Biochemist: The target is a restriction endonuclease from Gammaproteobacteria, an enzyme that cuts DNA, and the chain shown may be only one domain of it. The binder is a minibinder of 73 residues.
Target sequence: MKLDSSVEDFFKELIADNKPLIERYSEEDLKVNFIVPILNKIKFKSYDKKIRDFYELPMTYKTSQFILNGTCDFVVSEGLVESKKPYFFIQEFKRNEDYGNPRPQLLAELISAVELNDWQFIKGAYITGGNWHFVILEKLELHKYQYFISQNFDSTKIEDLKSIYKNLLFVKNEILAMVEA
Starting binder: MRKPMLTIEFPSQKIEVYPYKGGLLLMRIYDKDSGSTKEKILNFPEFAEELTKQFRKNGIPFSIDVKEDKKIR

Predicted structure:
């Protein structure tokens, strides 16, 4: 699928505006100035289907044997005012280098979500600075998983950012198809 | 006191995970029976292994197989 030229022009400008500073951004600066504008271009909200993106969403997975807690940076789920199961897509963000690794938290959140949904698969992504990785968690049986991690996409390079956009659109369309069924 | 990235609470243990420098993780394991605390500094593969170990120690069959794409796709 070819991108609309206005979308490509938007991404080129977004890169030009942010690339000189991206390695120095705080996590919040990175989120507000670069990640969120990309996510907003996808438009995950669907009022008809009562689905939207939620930011900073607490997630608790509780069993008779343990309680797992965390706060998701970004989740697409059912609900408009409040998030409800099922949870469709989860992302974790970190600025580059020394201030954290999003992967452990994302893994725990995907485990929580796939179990709360009672699903076989769930998708997510983790972002470190300009670098995006897409992930799939497969539940083989209760508490037995496979975790697949994509190649790196450098969102400061226009061709990679276009691939990120296409991947996010695929995720959105998959979510919409699930709800229609 | 800073906020952990995630917590896992078992009947006999509480685990907190914090960011650490260089993209590493600090896993703090509090043993409720002895009152002792152990801290481990881990990378992500080591975190996945340690997570598995801690679930199994608490009687929960657990496994995760991490498959990373080698920069193709």
């Amino acid at each position: 699928m070819k991108l609309d030229s206005s979308v490509e022009d938007f991404f080129k400008e977004l890169i030009a505006d942010n690339k000189p500073l991206i390695e120095r951004y705080s996590e919040e600066d990175l989120k507000v100035n670069f990640i969120v504008p990309i996510l907003n271009k996808i438009k995950f909200k669907s009022y008809d289907k009562k689905i939207r993106d939620f930011y900073e969403l607490p997630m608790t997975y509780k069993t008779s044997q343990f309680i797992l807690n965390g706060t998701c940076d970004f989740v697409v789920s059912e609900g408009l005012v409040e998030s409800k199961k099922p949870y469709f897509f989860i992302q974790e963000f970190k600025r580059n280098e020394d201030y954290g690794n999003p992967r452990p938290q994302l893994l725990a959140e995907l485990i929580s979500a796939v179990e709360l949904n009672d699903w076989q698969f769930i998708k997510g992504a983790y972002i470190t600075g300009g670098n995006w990785h897409f992930v799939i968690l497969e539940k083989l049986e209760l508490h037995k998983y496979q975790y697949f991690i994509s190649q790196n996409f450098d969102s400061t390079k226009i061709e990679d950012l276009k691939s990120i956009y296409k991947n996010l659109l695929f995720v959105k369309n998959e979510i919409l198809a699930m709800v229609e069924a | 006191m800073r906020k952990p990235m995630l917590t896992i609470e078992f009947p006999s243990q509480k685990i907190e995970v914090y960011p650490y420098k260089g993209g590493l993780l600090l896993m703090r394991i509090y043993d409720k029976d002895s009152g002792s605390t152990k801290e481990k500094i881990l990378n992500f593969p080591e975190f996945a292994e340690e997570l598995t170990k801690q679930f199994r120690k608490n009687g929960i069959p657990f496994s995760i197989d991490v498959k990373e794409d080698k920069k193709i796709r």
What does the site look like?

Structural biologist: Two target strands, Phe66 to Thr71 and His143 to Ile149, flank a helix that carries Arg103, Pro104, Leu107 and Ala108. The binder's strand 1 pairs with the first, its strand 5 with the second, and its helix leans on the target's helix. Everything here, structures and rankings alike, is computed, not measured.

Biochemist: Take F55L/K71N first. Phe55, on the binder's helix, lies against the target's Phe66, while Lys71, near the C-terminus, has no steady partner. What happens?

Structural biologist: This variant ranks lower than the start, so the start remains the running best. Leu55 loses Phe66, and Asn71 only grazes the target's Gln151. Losing an aromatic contact may explain the drop, though the two substitutions came together.

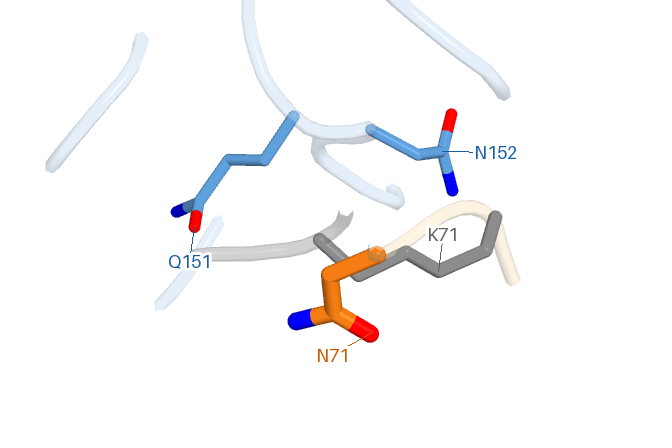
Close-up of K71N, with the old side chain in gray, the new one in orange, and the target's Gln151 and Asn152 in blue. The close-ups each come from a single predicted structure, whose polar contacts are dashed; only those that persist from model to model count as bonds in the text.

Biochemist: Next is F44L/R73A. The binder's Phe44 sits on the helix against the target's Arg103, Pro104, Leu107 and Tyr147. Arg73, the last residue, has no steady contact.

Structural biologist: It ranks lower, and neither change is kept. Leu44 still reaches Arg103 and Pro104 but gives up Leu107 and Tyr147; Ala73 touches nothing. The smaller, non-aromatic side chain probably covers less of the target.

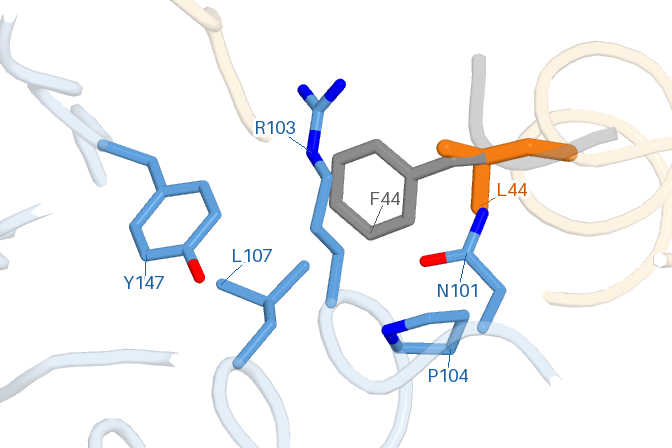
Close-up of F44L beside the target's Asn101, Arg103, Pro104, Leu107 and Tyr147.

Biochemist: What about M5E/L25M? Met5, on strand 1, lies over the target's Gln105 and also makes a backbone hydrogen bond to it. Leu25, on strand 3, rests on Pro104.

Structural biologist: That one ranks higher and becomes the running best, so Glu5 and Met25 are carried forward. Glu5 keeps the backbone bond and adds a salt bridge with the target's Lys94, while Met25 stays on Pro104. Opposite charges suit each other at position 5, but the pair of substitutions can't be separated here.

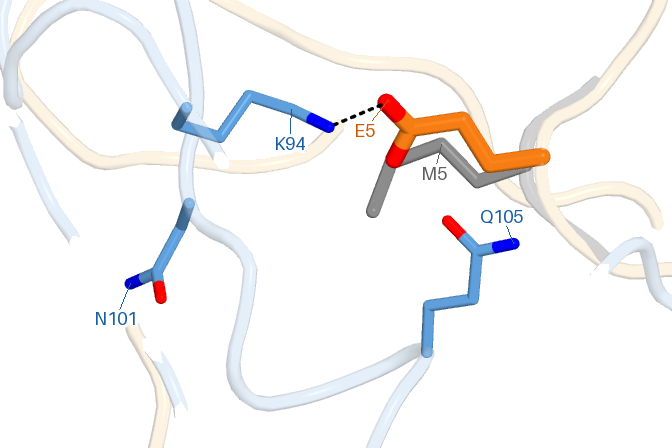
Close-up of M5E with the target's Lys94, Asn101 and Gln105.

Biochemist: Now L6A/I64V. Leu6, on strand 1, now touches the target's Leu68 and Ala108. Ile64, on strand 5, fills in against Leu107, Tyr145 and Tyr147.

Structural biologist: The variant ranks lower than the running best, which stands. Ala6 has only faint contact with the target's Asn69 and Gly70, and Val64 keeps Leu107 and Tyr145 but not Tyr147. Both side chains shrink, so lost greasy contact is a reasonable inference.

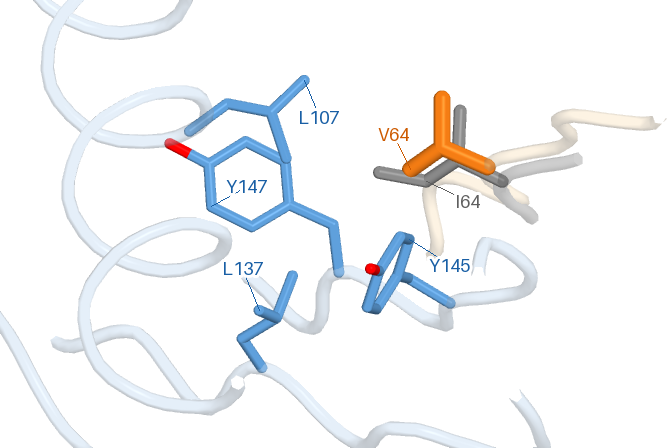
Close-up of I64V among the target's Leu107, Leu137, Tyr145 and Tyr147.

Biochemist: Suppose position 64 becomes acidic, in I8V/I64E. Ile8, on strand 1, has only light contact with the target's Phe66, Ile67 and Leu68.

Structural biologist: It ranks far lower and is dropped. The model no longer settles on a placement for the binder, so new contacts can't be read. A negative charge fits poorly beside Leu107 and the two tyrosines, which may be the main trouble, but I8V came along with it.

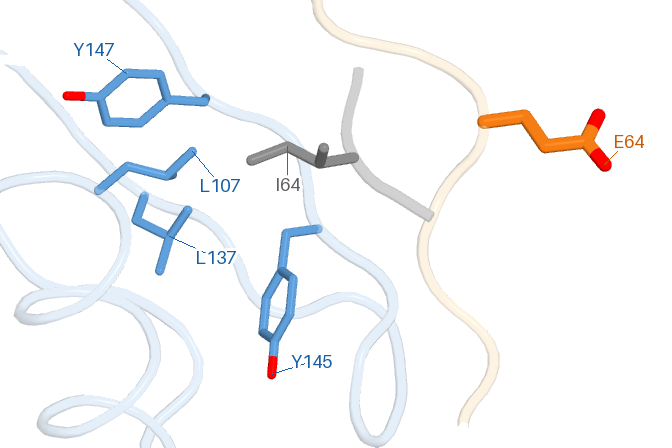
Close-up of I64E, laid onto the earlier design's pose, with the target's Leu107, Leu137, Tyr145 and Tyr147.

Biochemist: Then I60L/S63Q. Ile60, in the loop before strand 5, touches the target's Gln65, Phe66 and His143. Ser63 pairs through its backbone with His143 and Tyr145.

Structural biologist: This ranks lower, so Ile60 and Ser63 stay. Leu60 keeps Gln65 and Phe66 but loses His143. Gln63 holds the backbone pairing and gains contact with Lys144. The added contact evidently doesn't compensate, and the contacts alone don't say which substitution costs more.

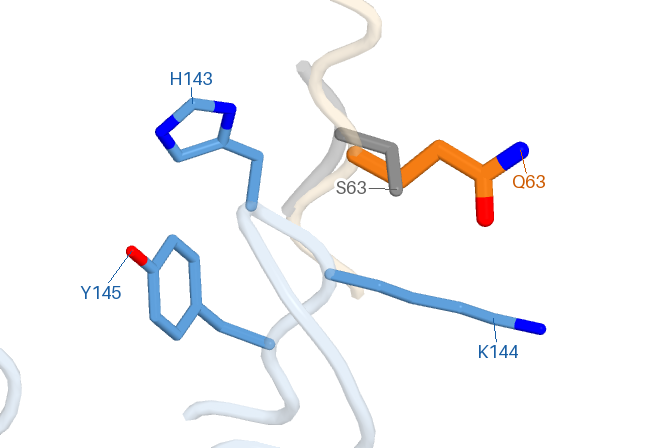
Close-up of S63Q with the target's His143, Lys144 and Tyr145.

Biochemist: F10P/I64S returns to position 64. The binder's Phe10, at the end of strand 1, lies against the target's Phe66.

Structural biologist: It ranks far lower, and again the binder has no settled placement. Nothing is carried forward. Serine is small and polar where isoleucine met a greasy surface, and proline removes an aromatic ring and a backbone NH from a strand. Either could contribute.

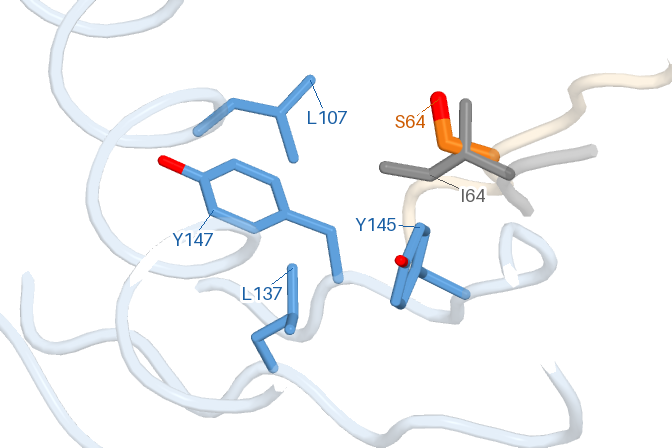
Close-up of I64S with the target's Leu107, Leu137, Tyr145 and Tyr147.

Biochemist: How does E5L/I60T fare? It would remove the glutamate that bridges to the target's Lys94, and the isoleucine that touches Gln65, Phe66 and His143.

Structural biologist: Far lower in the ranking, so both originals remain. Leu5 keeps its backbone bond to Gln105 and lies over that residue, but the salt bridge is gone. Thr60 hydrogen-bonds to Gln65 and still meets Phe66, without His143. Elsewhere, the binder's Phe44 loses Tyr147. The drop can't be assigned to one substitution.

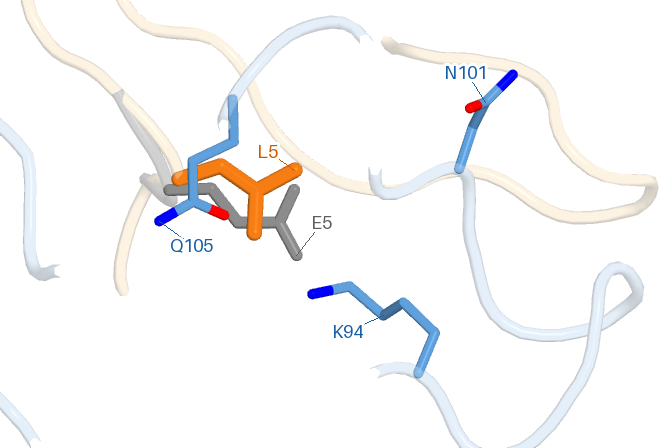
Close-up of E5L with the target's Lys94, Asn101 and Gln105.

Biochemist: P11Y/Y20N sits at the fringe. Pro11 is just within reach of the target's Gln65, and Tyr20, on strand 2, of Tyr99 and Gly100.

Structural biologist: The variant ranks level with the running best, and isn't adopted. Tyr11 still only brushes Gln65, and Asn20 lightly meets Glu97, Asp98, Tyr99 and Gly100. With so little contact before or after, a neutral result is unsurprising.

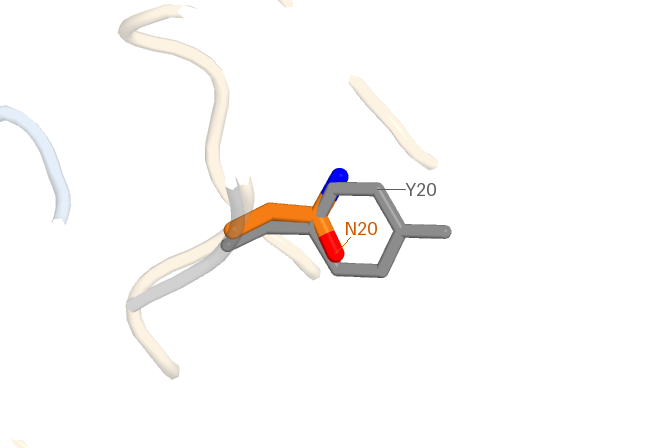
Close-up of Y20N, with no target residue close enough to be drawn.

Biochemist: And E5M/E9D? Glu5 has its salt bridge to Lys94; Glu9, on strand 1, pairs with the target's Ile67 through its backbone.

Structural biologist: No real difference in rank, so the running best is unchanged. Met5 loses the salt bridge but keeps the backbone bond to Gln105 and lies against it. Asp9 keeps its pairing. The Lys94 bridge therefore looks helpful at most, not essential.

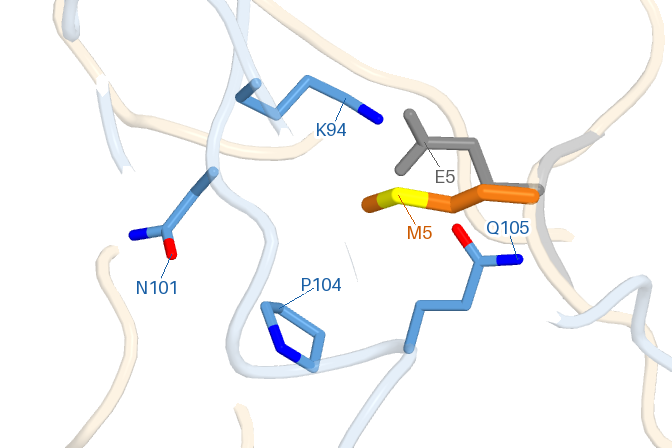
Close-up of E5M with the target's Lys94, Asn101, Pro104 and Gln105.

Biochemist: Consider F47M/R73H. Phe47, on the helix, rests on the target's Pro104, and Arg73 has no steady partner.

Structural biologist: It ranks lower and is set aside. Met47 still reaches Pro104, and His73 gains contact with Asn167. Swapping a ring for a flexible chain at 47 may weaken the predicted fit, but the listed contacts don't really explain the result.

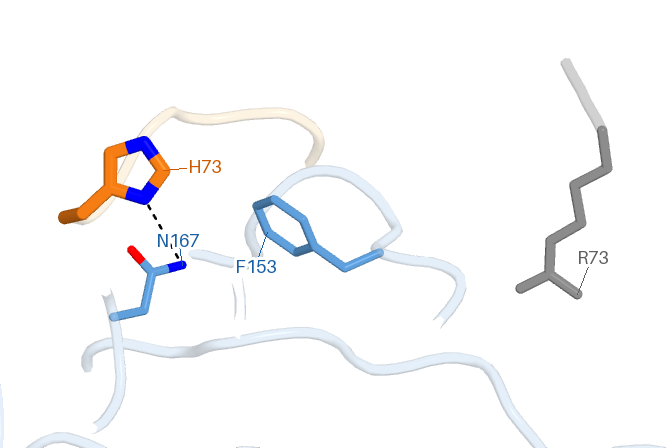
Close-up of R73H, with the old binder laid onto the new pose and the target's Phe153 and Asn167 drawn.

Biochemist: L24K/A48V is next. Leu24, on strand 3, lightly touches the target's Gly100 and Asn101; Ala48, on the helix, touches nothing steadily.

Structural biologist: This ranks higher and is the new running best, so Lys24 and Val48 join Glu5 and Met25. Lys24 has the same light contacts, and Val48 now grazes Leu107. A charged chain may suit a sparsely covered spot better than leucine, but the two substitutions aren't separated.

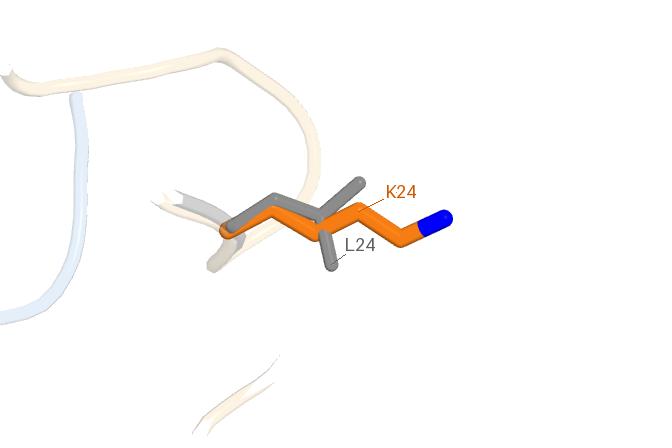
Close-up of L24K, with no target residue close enough to be drawn.

Biochemist: What of E9L/S63A? Both residues meet the target through backbone pairing, Glu9 with Ile67 and Ser63 with His143 and Tyr145.

Structural biologist: It comes out level, and isn't carried forward. Both pairings survive, and Leu9 also lies against Ile67. Since the backbone does the work at both places, changing the side chains plausibly matters little.

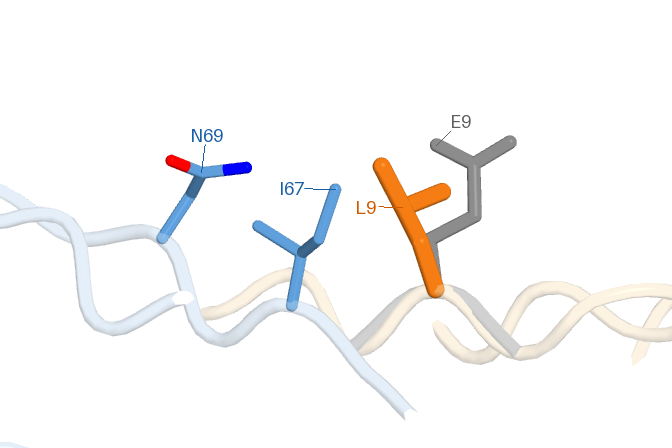
Close-up of E9L with the target's Ile67 and Asn69.

Biochemist: L6D/K24R puts an acid where Leu6 touches the target's Leu68 and Ala108, and trades Lys24 for another positive residue.

Structural biologist: The ranking falls, so Leu6 and Lys24 stay. Asp6 lies against Gln105 with the target's like-charged Glu109 close by, while Arg24 keeps the light contacts of Lys24. The likelier problem is the acid, which gives up greasy contact and sits near another negative charge.

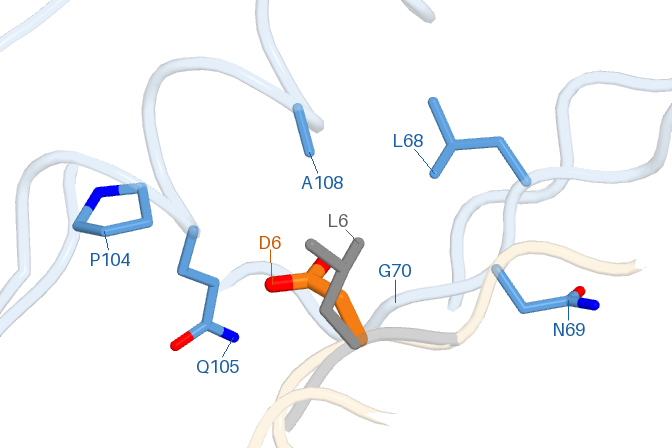
Close-up of L6D with the target's Leu68, Asn69, Gly70, Pro104, Gln105 and Ala108.

Biochemist: Next, E68L/R73N. Glu68, on strand 5, has a salt bridge with the target's Arg103 and lies against Ile149. Arg73 now hydrogen-bonds to Asn167.

Structural biologist: There is little to choose between this variant and the running best, which is retained. Leu68 keeps Ile149 without the salt bridge, and Asn73 shifts to Phe170. Neither polar link seems indispensable in the predictions.

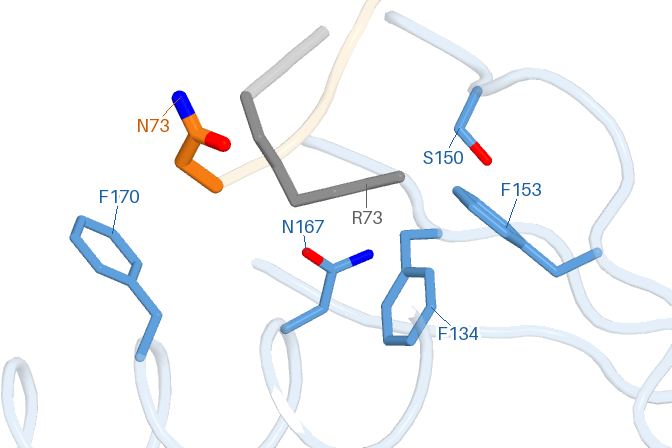
Close-up of R73N with the target's Phe134, Ser150, Phe153, Asn167 and Phe170.

Biochemist: And the neighbors on strand 3, K24Q/M25H? Lys24 has its light contacts with Gly100 and Asn101, and Met25 rests on the target's Pro104.

Structural biologist: Again about equal, and not adopted. Gln24 has no steady contact, while His25 meets both Asn101 and Pro104. Keeping a side chain on Pro104 may be what preserves the rank.

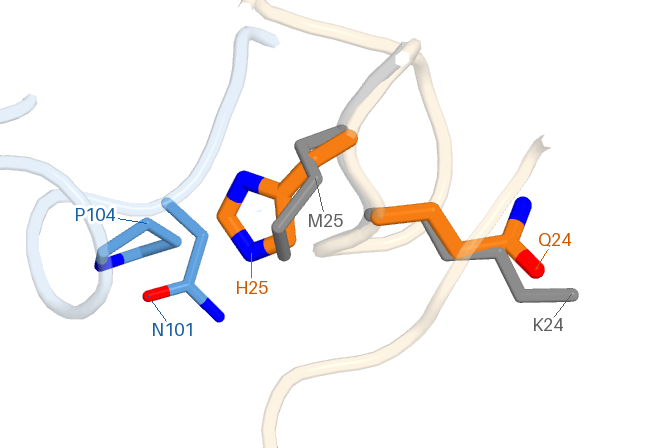
Close-up of M25H and K24Q with the target's Asn101 and Pro104.

Biochemist: F44P/R73Y looks more drastic. Phe44 touches the target's Arg103, Pro104 and Leu107, and Arg73 is bound to Asn167.

Structural biologist: Even so, it ranks about the same, and the running best holds. Pro44 loses all three and touches Asn101 instead. Tyr73 reaches Lys123, Phe134, Ile136, Asn167 and Val171, with side-chain hydrogen bonds to the backbone of Gly124 and Val135. Those new contacts may offset what position 44 loses.

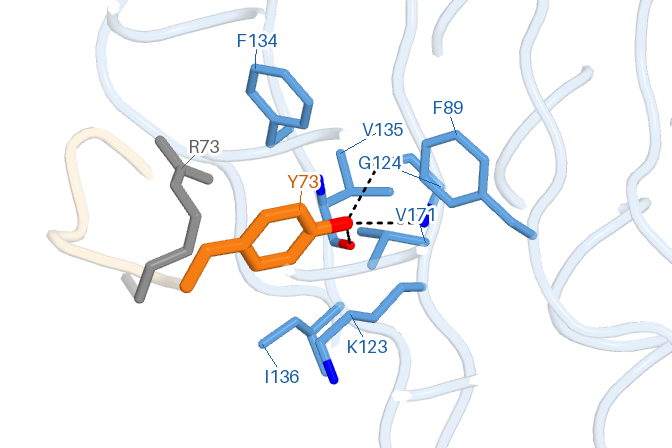
Close-up of R73Y with the target's Phe89, Lys123, Gly124, Phe134, Val135, Ile136 and Val171.

Biochemist: How about E5S/K70T? Glu5 has the Lys94 bridge, and Lys70, just after strand 5, grazes the target's Gln151.

Structural biologist: Its rank is essentially unchanged, so it isn't carried forward. Ser5 loses the bridge but keeps the backbone bond to Gln105 and touches that residue. Thr70 gains hydrogen bonds to Ile149, through both backbone and side chain, which may balance the loss.

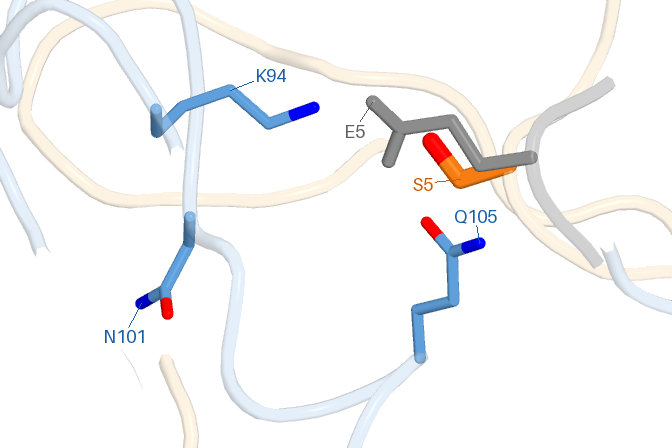
Close-up of E5S with the target's Lys94, Asn101 and Gln105.

Biochemist: Which design stands at the end?

Structural biologist: The one with M5E, L25M, L24K and A48V, which ranks higher than the start and has a confidently predicted interface.
Final binder: MRKPELTIEFPSQKIEVYPYKGGKMLMRIYDKDSGSTKEKILNFPEFVEELTKQFRKNGIPFSIDVKEDKKIR

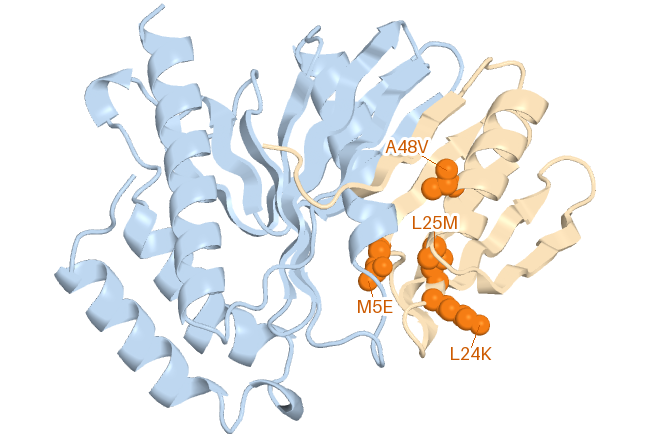
The whole final complex, with the target in pale blue, the binder in pale orange, and the side chains that differ from the start as orange spheres.

Biochemist: So what does this target want from a binder?

Structural biologist: The predictions favor a greasy center framed by two paired strands. Position 64 gives the most consistent signal: isoleucine faces the target's Leu107, Tyr145 and Tyr147, and valine, serine and glutamate all come in variants that rank lower, the last two far lower. Position 6 also favors leucine, against Leu68 and Ala108; alanine and aspartate both accompany a drop.

Biochemist: And around that center?

Structural biologist: Isoleucine at 60 looks worth keeping beside Gln65, Phe66 and His143, since leucine and threonine both appear in lower-ranked variants. Aromatic residues at 10, 47 and 55 are favored more tentatively, each tested once and alongside another change. Phe44 is less clear: leucine accompanies a drop, yet proline holds level when Tyr73 comes with it. Position 25 needs something that rests on Pro104, and methionine or histidine will do.

Biochemist: Where is there freedom?

Structural biologist: At 9, where the backbone pairing persists whatever the side chain, and probably at 11 and 20. Position 63 accepts alanine, though glutamine came with a drop. Glutamate at 5 can bridge to Lys94, but methionine and serine rank level in their variants, so that charge is optional; leucine there fell far, together with I60T. Lysine at 24 and valine at 48 arrived as a pair, so their separate worth is unknown. Above all, avoid polar or charged side chains at 64 and an acid at 6, near the target's Glu109, and be wary of proline in strand 1.